# Point mutations in a minibinder against a Paenibacillus nucleotidyltransferase domain protein

The target was a polymerase beta nucleotidyltransferase domain-containing protein from Paenibacillus.

Target sequence: MSKLSLSSHQQLLIVQELCSLVKAHTIIIFGSVAKGTARAESDIDIAYLSQVRRSTYQRFRIGQQLADQLDRDVDLIDFEEASTVFQVQIASTGIVLYEEKPMIRQLSYIQAFREYVQLNDKRQPILDHFMKKRGTL

Starting minibinder sequence: HEEYSEEFKKEFKRLLKEIMKFLEENFPEIAPDIQKHIKEKAEKYGMDAQTAANILQSVELVHEYAKDLSPKEKKILLIILIDQIVNQFIAQQ

The two are predicted to dock like this:
């Protein structure tokens, strides 16, 4: 059984809908579902990567459509529009549900971490925290 | 059946050796730490050839696209990437 608290049906539904509605080439589950701490009623945090942009309203509508189909609240994030700090959080803790090509996703992750490292000293404690959580610095 | 299993095991070992060699050649200051981290994850959770291939690709990409980072920064980057890849493997078990 997967670490995720999502059925195979729910996983397939998410992939089918996001590939169709936002032209996702990468779909990442993060938050409590990805950590394995989600309850059945927990929100599903989803980030996607796409060459196509959707407006904030369009993403909200797509998230609502997914929520109705899944019978759970959905938080839908365009990875490339997220802040650098949020991108690092998603990349560090997320589970890839779908990717067309692993190299495209890996390069996006590398870019996010490079940008994070190039920021000021204030963000270094956040990165060290992620490292401790995933197995020590 | 057994032949397939042995072929996958051989490919995993080949890829692991390639990862270790690439780290020594291109990341000498941090190679021991990264190599230890990979071995510990493989021992604790297991690892298949596809996961090893993904790790090798990440190491190669960091070498090519993150040259401006310090050794310490590269170490942090590589550990995060390896952990994400291993977590993906675990989630599929």
């Amino acid at each position: 059984m997967s670490k995720l608290s999502l059925s195979s049906h729910q996983q397939l539904l998410i992939v089918q809908e996001l590939c169709s509605l936002v032209k996702a080439h990468t779909i990442i589950i993060f938050g409590s579902v990805a950590k394995g701490t989600a309850r059945a009623e927990s929100d599903i945090d989803i980030a996607y990567l796409s060459q196509v942009r959707r407006s904030t309203y369009q993403r909200f509508r797509i998230g609502q459509q997914l929520a109705d189909q899944l019978d759970r609240d959905v938080d839908l994030i365009d990875f490339e529009e997220a802040s650098t700090v949020f991108q690092v959080q998603i990349a560090s803790t997320g589970i890839v549900l779908y990717e067309e090509k692993p190299m495209i996703r890996q390069l996006s992750y590398i870019q996010a971490f490079r940008e994070y490292v190039q920021l000021n000293d204030k963000r270094q404690p956040i990165l060290d925290h992620f490292m401790k959580k995933r197995g020590t610095l | 059946h057994e032949e397939y299993s042995e072929e996958f095991k051989k490919e995993f070992k080949r890829l692991l050796k390639e990862i270790m060699k690439f780290l020594e050649e291109n990341f000498p200051e941090i190679a021991p730490d990264i190599q230890k981290h990979i071995k510990e994850k493989a021992e604790k959770y297991g690892m298949d050839a596809q996961t090893a291939a993904n790790i090798l690709q990440s190491v190669e990409l960091v070498h090519e696209y993150a040259k401006d980072l310090s050794p310490k920064e590269k170490k942090i980057l590589l550990i995060i990437l390896i952990d994400q890849i291993v977590n993906q493997f675990i989630a599929q078990q």

All structures and effects on binding described here were predicted by computation, and none was measured.

(1) When alanine was introduced in place of the binder's Asp68, the predicted verdict for binding was impairment, and the starting design remained the baseline. From its loop, the aspartate had formed a salt bridge with target Arg114 and a hydrogen bond to target Gln118. Alanine could form neither, and new salt bridges elsewhere apparently did not compensate.

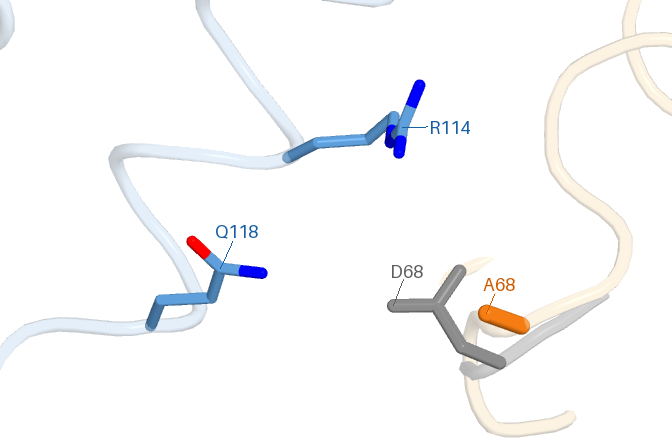
Alanine (orange) in place of the binder's Asp68 (gray), with target Arg114 and Gln118 in blue. Here and below, any dashes link polar atoms that lie close in one sampled model; the text counts only contacts that most of the models share.

(2) Arginine in place of Ala66 likely made the design a far looser binder than the baseline. The loop alanine had rested against target Arg114, whereas the mutant could not be placed reliably on the target. Crowding and repulsion between the arginines were plausible causes, although no contacts were available to confirm either.

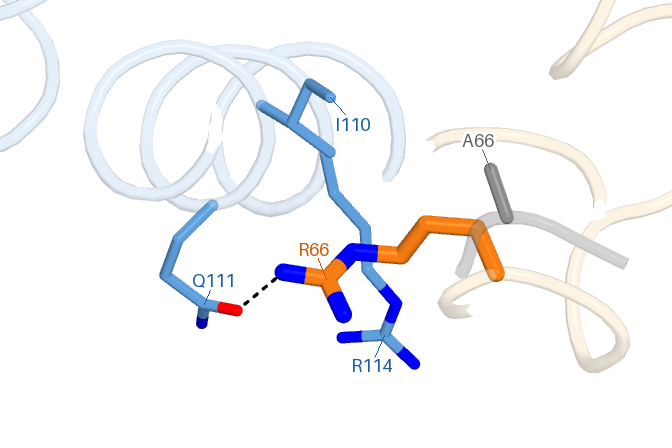
Arginine in place of Ala66, with target Ile110, Gln111 and Arg114.

(3) Glutamate in place of Asp68 left a binder predicted to be about equally good, and the baseline stood. The longer acid kept the salt bridge to target Arg114 but lost the hydrogen bond to target Gln118. Taken with the alanine mutant, this suggested that the charge pair mattered more.

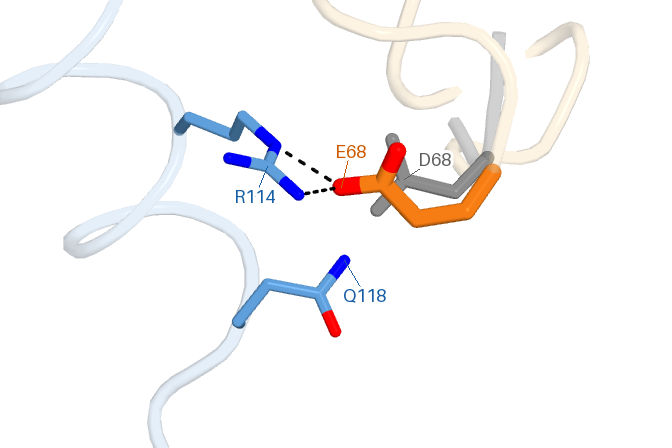
Glutamate in place of Asp68, with target Arg114 and Gln118.

(4) The main point about methionine in place of Ile79 was that it left the modelled interaction essentially alone. Isoleucine, on the binder's fourth helix, had lain against target Met131, which the new side chain only grazed. A close fit here seemed dispensable, and the mutation was not kept.

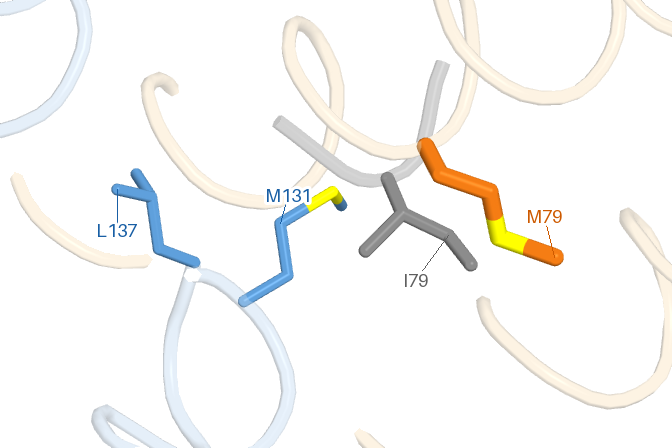
Methionine in place of Ile79, with target Met131 and Leu137.

(5) With tryptophan in place of Gln84, on the fourth helix, the computed verdict was weaker binding. The glutamine had hydrogen-bonded to target Arg105 and touched target Tyr109. The indole bonded instead to the backbone of target Ala91 and met the target's Ser92, Val96, Arg105 and Tyr109. Its bulk may have been the difficulty, since the binder shifted and its Tyr65 and Gln88 lost contacts.

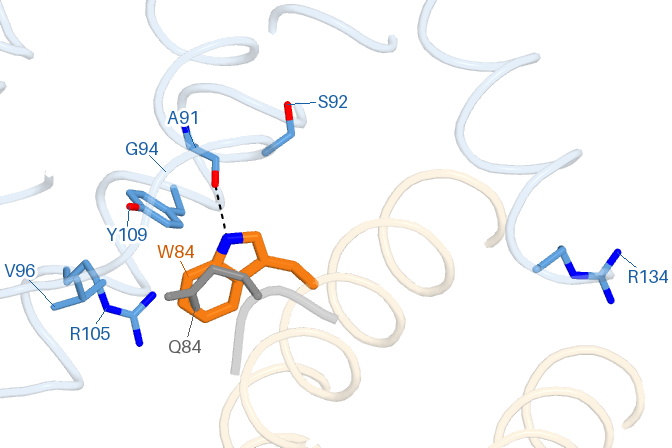
Tryptophan in place of Gln84, with target Ala91, Ser92, Val96, Arg105 and Tyr109.

(6) Tyrosine in place of Asp83 was predicted to make a far tighter binder, and this mutant became the baseline. The aspartate, on the fourth helix, had only brushed target Arg134, whereas the ring settled against target Ser92 and Phe130, probably covering surface that a short acid could not. The binder also shifted, bringing its Ile76, Ile80 and Leu81 into new contacts while its Tyr65 and Asp68 lost hydrogen bonds.

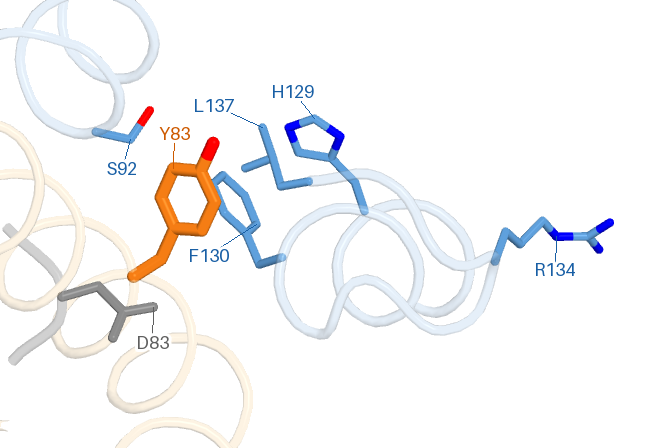
Tyrosine in place of Asp83, with target Ser92, Phe130 and Arg134.

(7) Aspartate in place of Ile85 left the design a stronger binder in the prediction and was carried forward. Isoleucine, late in the fourth helix, had found no lasting partner. The carboxylate formed a salt bridge with target Arg105 and a hydrogen bond to target Gln106, so it appeared better matched to this polar, positively charged patch. As the pose adjusted, binder Asn54 reached target Pro102 and Gln106, though some nonpolar contacts lapsed.

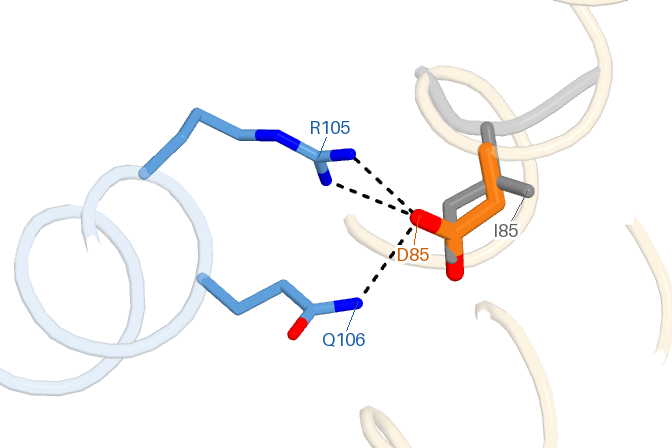
Aspartate in place of Ile85, with target Arg105 and Gln106 and the old binder overlaid on the new pose.

(8) The essential point about glutamine in place of Leu81 was that it greatly weakened the predicted interaction. From the fourth helix, leucine had nestled among target Gln106, Tyr109 and Ile110, of which glutamine retained only Ile110. The binder's Leu69, Ile76 and Ile80 also lost contacts. An amide probably suited this largely hydrophobic site poorly, giving up water without gaining a hydrogen bond to the target.

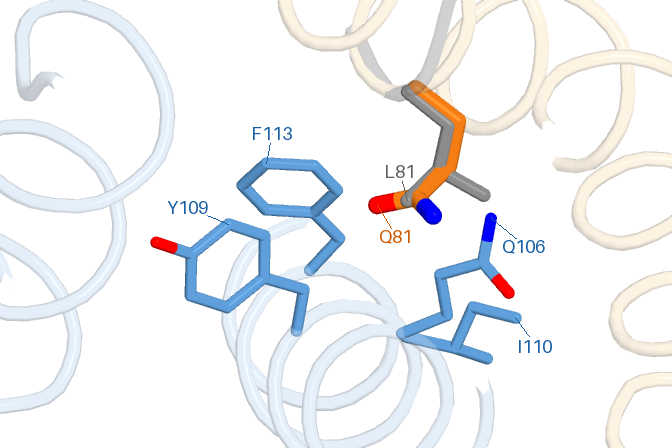
Glutamine in place of Leu81, with target Gln106, Tyr109 and Ile110 and the old binder overlaid on the new pose.

(9) When serine was introduced in place of Gln84, the predicted verdict was improvement, and it joined Tyr83 and Asp85 in the baseline. The glutamine had by then been bonding to the backbone of target Ala91, Gly94 and Val96. Serine instead hydrogen-bonded to target Arg105 and stayed against target Tyr109, while binder Tyr83 and Asn87 gained bonds to the backbone of target Thr93 and Val96, respectively. Together with the tryptophan result, this suggested that a small residue let its neighbours seat better.

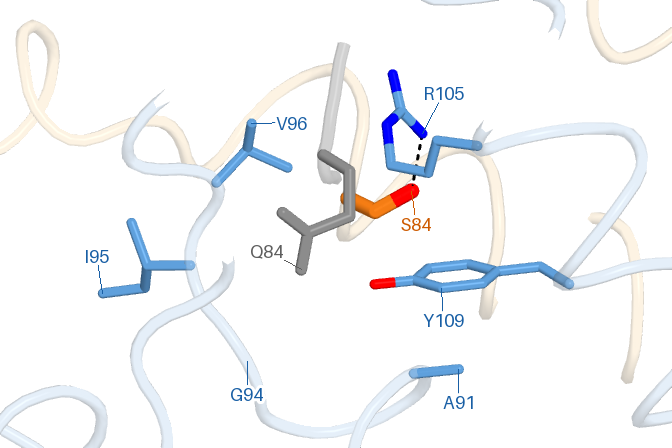
Serine in place of Gln84, with target Ala91, Gly94, Val96, Arg105 and Tyr109.

(10) Glutamine in place of Glu73 likely made binding neither tighter nor looser, and was not adopted. Both side chains leaned on target Val117 from early in the fourth helix, so the negative charge seemed to contribute little.

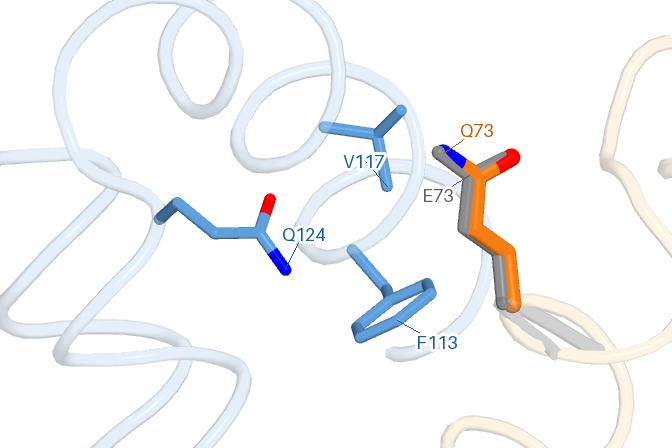
Glutamine in place of Glu73, with target Phe113, Val117 and Gln124.

(11) Tryptophan in place of Glu73 left the computed binding about as good as before, and the baseline was unchanged. The ring kept the contact with target Val117 and added target Phe113, but binder Leu69 parted from target Arg114. The gain and loss may have cancelled.

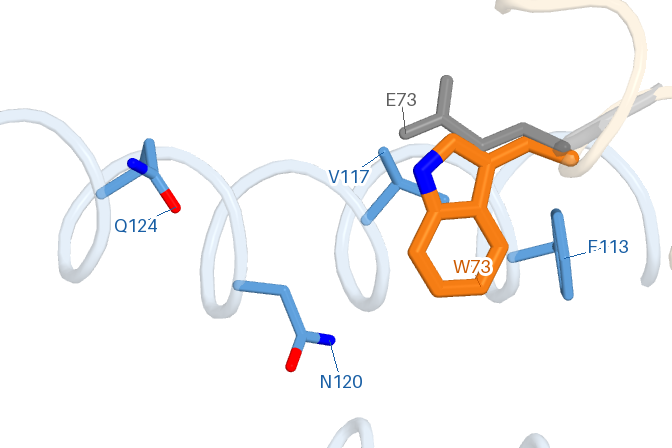
Tryptophan in place of Glu73, with target Phe113, Val117, Asn120 and Gln124.

(12) The finding for glutamate in place of Lys75 was that it left the predicted interaction much as it was, so lysine stayed. On the fourth helix, lysine had scarcely reached target Met131, whereas glutamate formed a salt bridge with target Arg134. Any benefit was perhaps offset as binder Tyr83 lost contact with that arginine and binder Ile79 with target Met131.

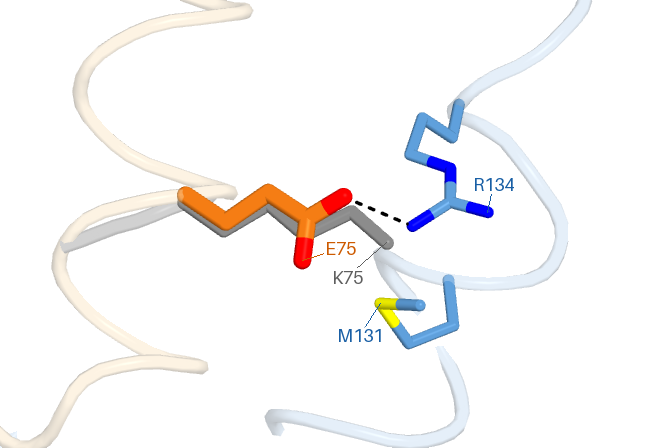
Glutamate in place of Lys75, with target Met131 and Arg134.

(13) With methionine in place of Gln88, the modelled verdict was no appreciable change, and glutamine was retained. In the loop after the fourth helix, both residues touched target Val96, but methionine exchanged the hydrogen bond to target Glu99 for simple contact. That bond therefore seemed inessential, and losses at binder Ile76 and Phe89 were also tolerated.

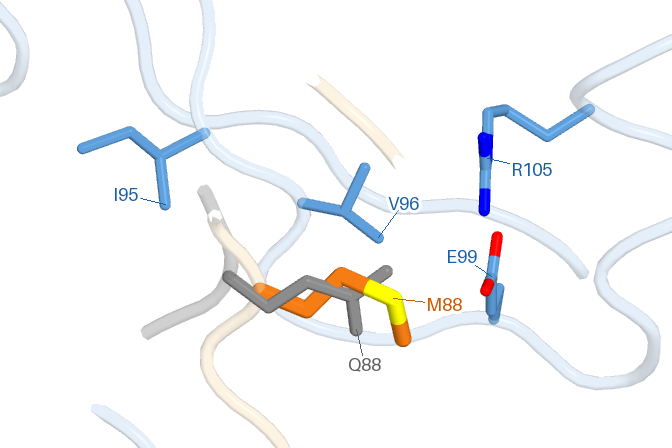
Methionine in place of Gln88, with target Val96 and Glu99.

(14) Methionine in place of Asp85 was predicted to make a far looser binder than the baseline. The salt bridge to target Arg105 and the hydrogen bond to target Gln106 disappeared, and the pose moved, rearranging contacts elsewhere. Like the original isoleucine, methionine found no stable partner, supporting the inference that this site favored an acid over a hydrophobic side chain.

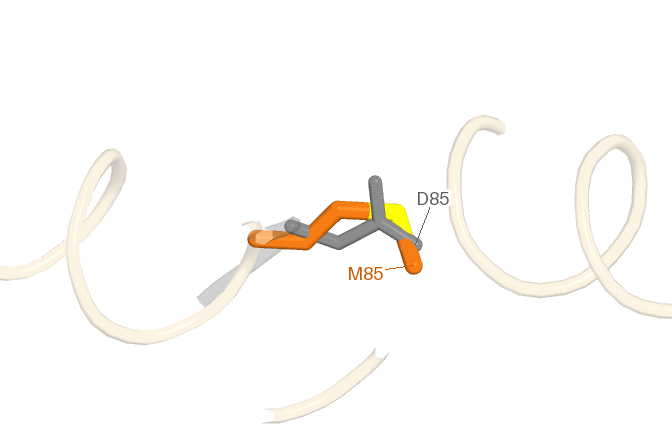
Methionine in place of Asp85, with the old binder overlaid on the new pose and no target residue near enough to draw.

(15) Alanine in place of Leu77 left a binder of about equal predicted strength and was not carried forward. Leucine, on the fourth helix, had contacted target Ile110 and Phe113, and alanine still reached Phe113. The additional contact with Ile110 apparently mattered little.

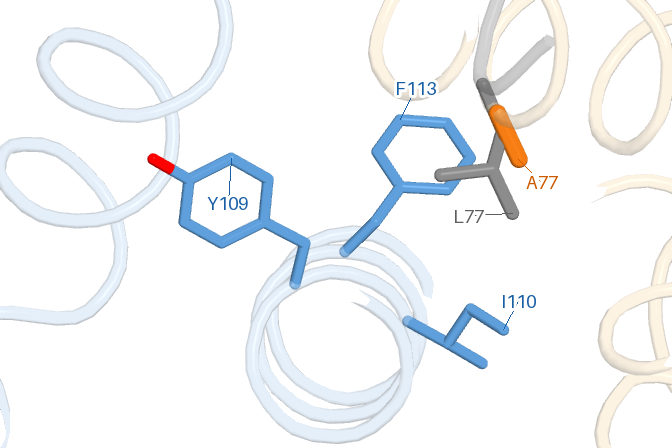
Alanine in place of Leu77, with target Tyr109, Ile110 and Phe113.

(16) The central point about tyrosine in place of Ala66 was that it severely weakened the computed interaction. Alanine had only skimmed target Ile110 and Arg114, while tyrosine pressed against both and hydrogen-bonded to target Gln111. However, the backbone hydrogen bond between binder Tyr65 and target Arg114 was lost, as was the contact between binder Ile79 and target Met131. As with arginine, a large side chain probably did not fit without disturbing its surroundings.

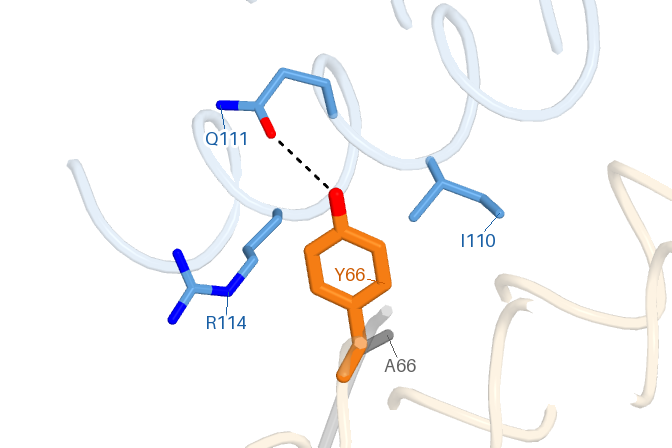
Tyrosine in place of Ala66, with target Ile110, Gln111 and Arg114.

(17) When alanine was introduced in place of Glu73, the predicted verdict was essentially no change, and the baseline held. Alanine gave up the contact with target Val117 and came only marginally within reach of target Phe113. Since glutamine and tryptophan had fared similarly, this position appeared insensitive to both size and charge.

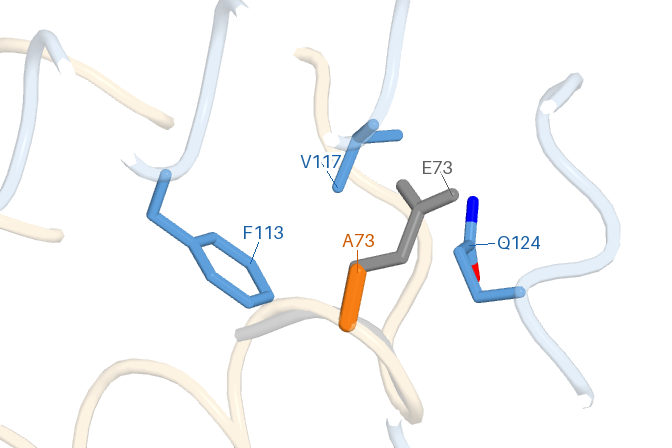
Alanine in place of Glu73, with target Phe113, Val117 and Gln124.

(18) Isoleucine in place of Leu77 likely made the binder neither tighter nor looser, and leucine remained. The isomer preserved the contacts with target Ile110 and Phe113, as might be expected of a conservative hydrophobic exchange. A new contact between binder Glu73 and target Phe113 brought no evident advantage.

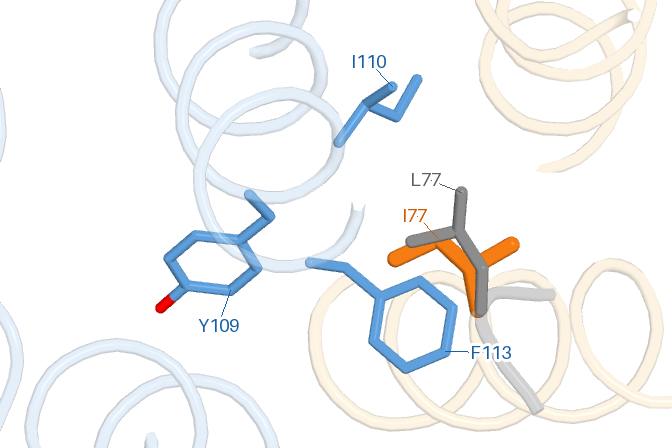
Isoleucine in place of Leu77, with target Tyr109, Ile110 and Phe113.

The best design overall was mutant 9, which carried tyrosine in place of Asp83, serine in place of Gln84 and aspartate in place of Ile85. Its interface was modelled with confidence, and it was predicted to bind far better than the starting design.

Final minibinder sequence: HEEYSEEFKKEFKRLLKEIMKFLEENFPEIAPDIQKHIKEKAEKYGMDAQTAANILQSVELVHEYAKDLSPKEKKILLIILIYSDVNQFIAQQ

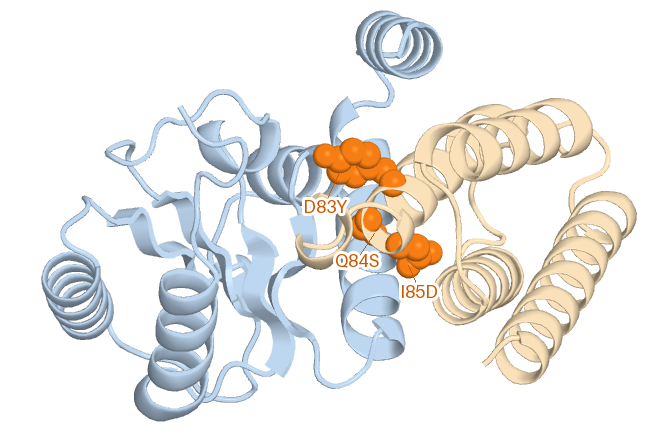
The whole final complex, with the target in pale blue, the binder in pale orange and the side chains that differ from the start as orange spheres.

Against this target, the predictions favored a particular arrangement near the end of the binder's fourth helix. It comprised a hydrophobic Leu81 against target Tyr109 and Ile110, an aromatic Tyr83 beside target Ser92 and Thr93, a small polar Ser84 near target Arg105, and an acidic Asp85 paired with target Arg105 and Gln106. In the preceding loop, they favored a small residue at binder position 66 and either acid at position 68, facing target Arg114.

The predictions disfavored bulk at binder positions 66 and 84, even where it added contacts, along with a polar amide at 81 and loss of the acid at 68 or 85. Binder positions 73, 75, 77, 79 and 88 tolerated the mutations tried but gained nothing clear from them.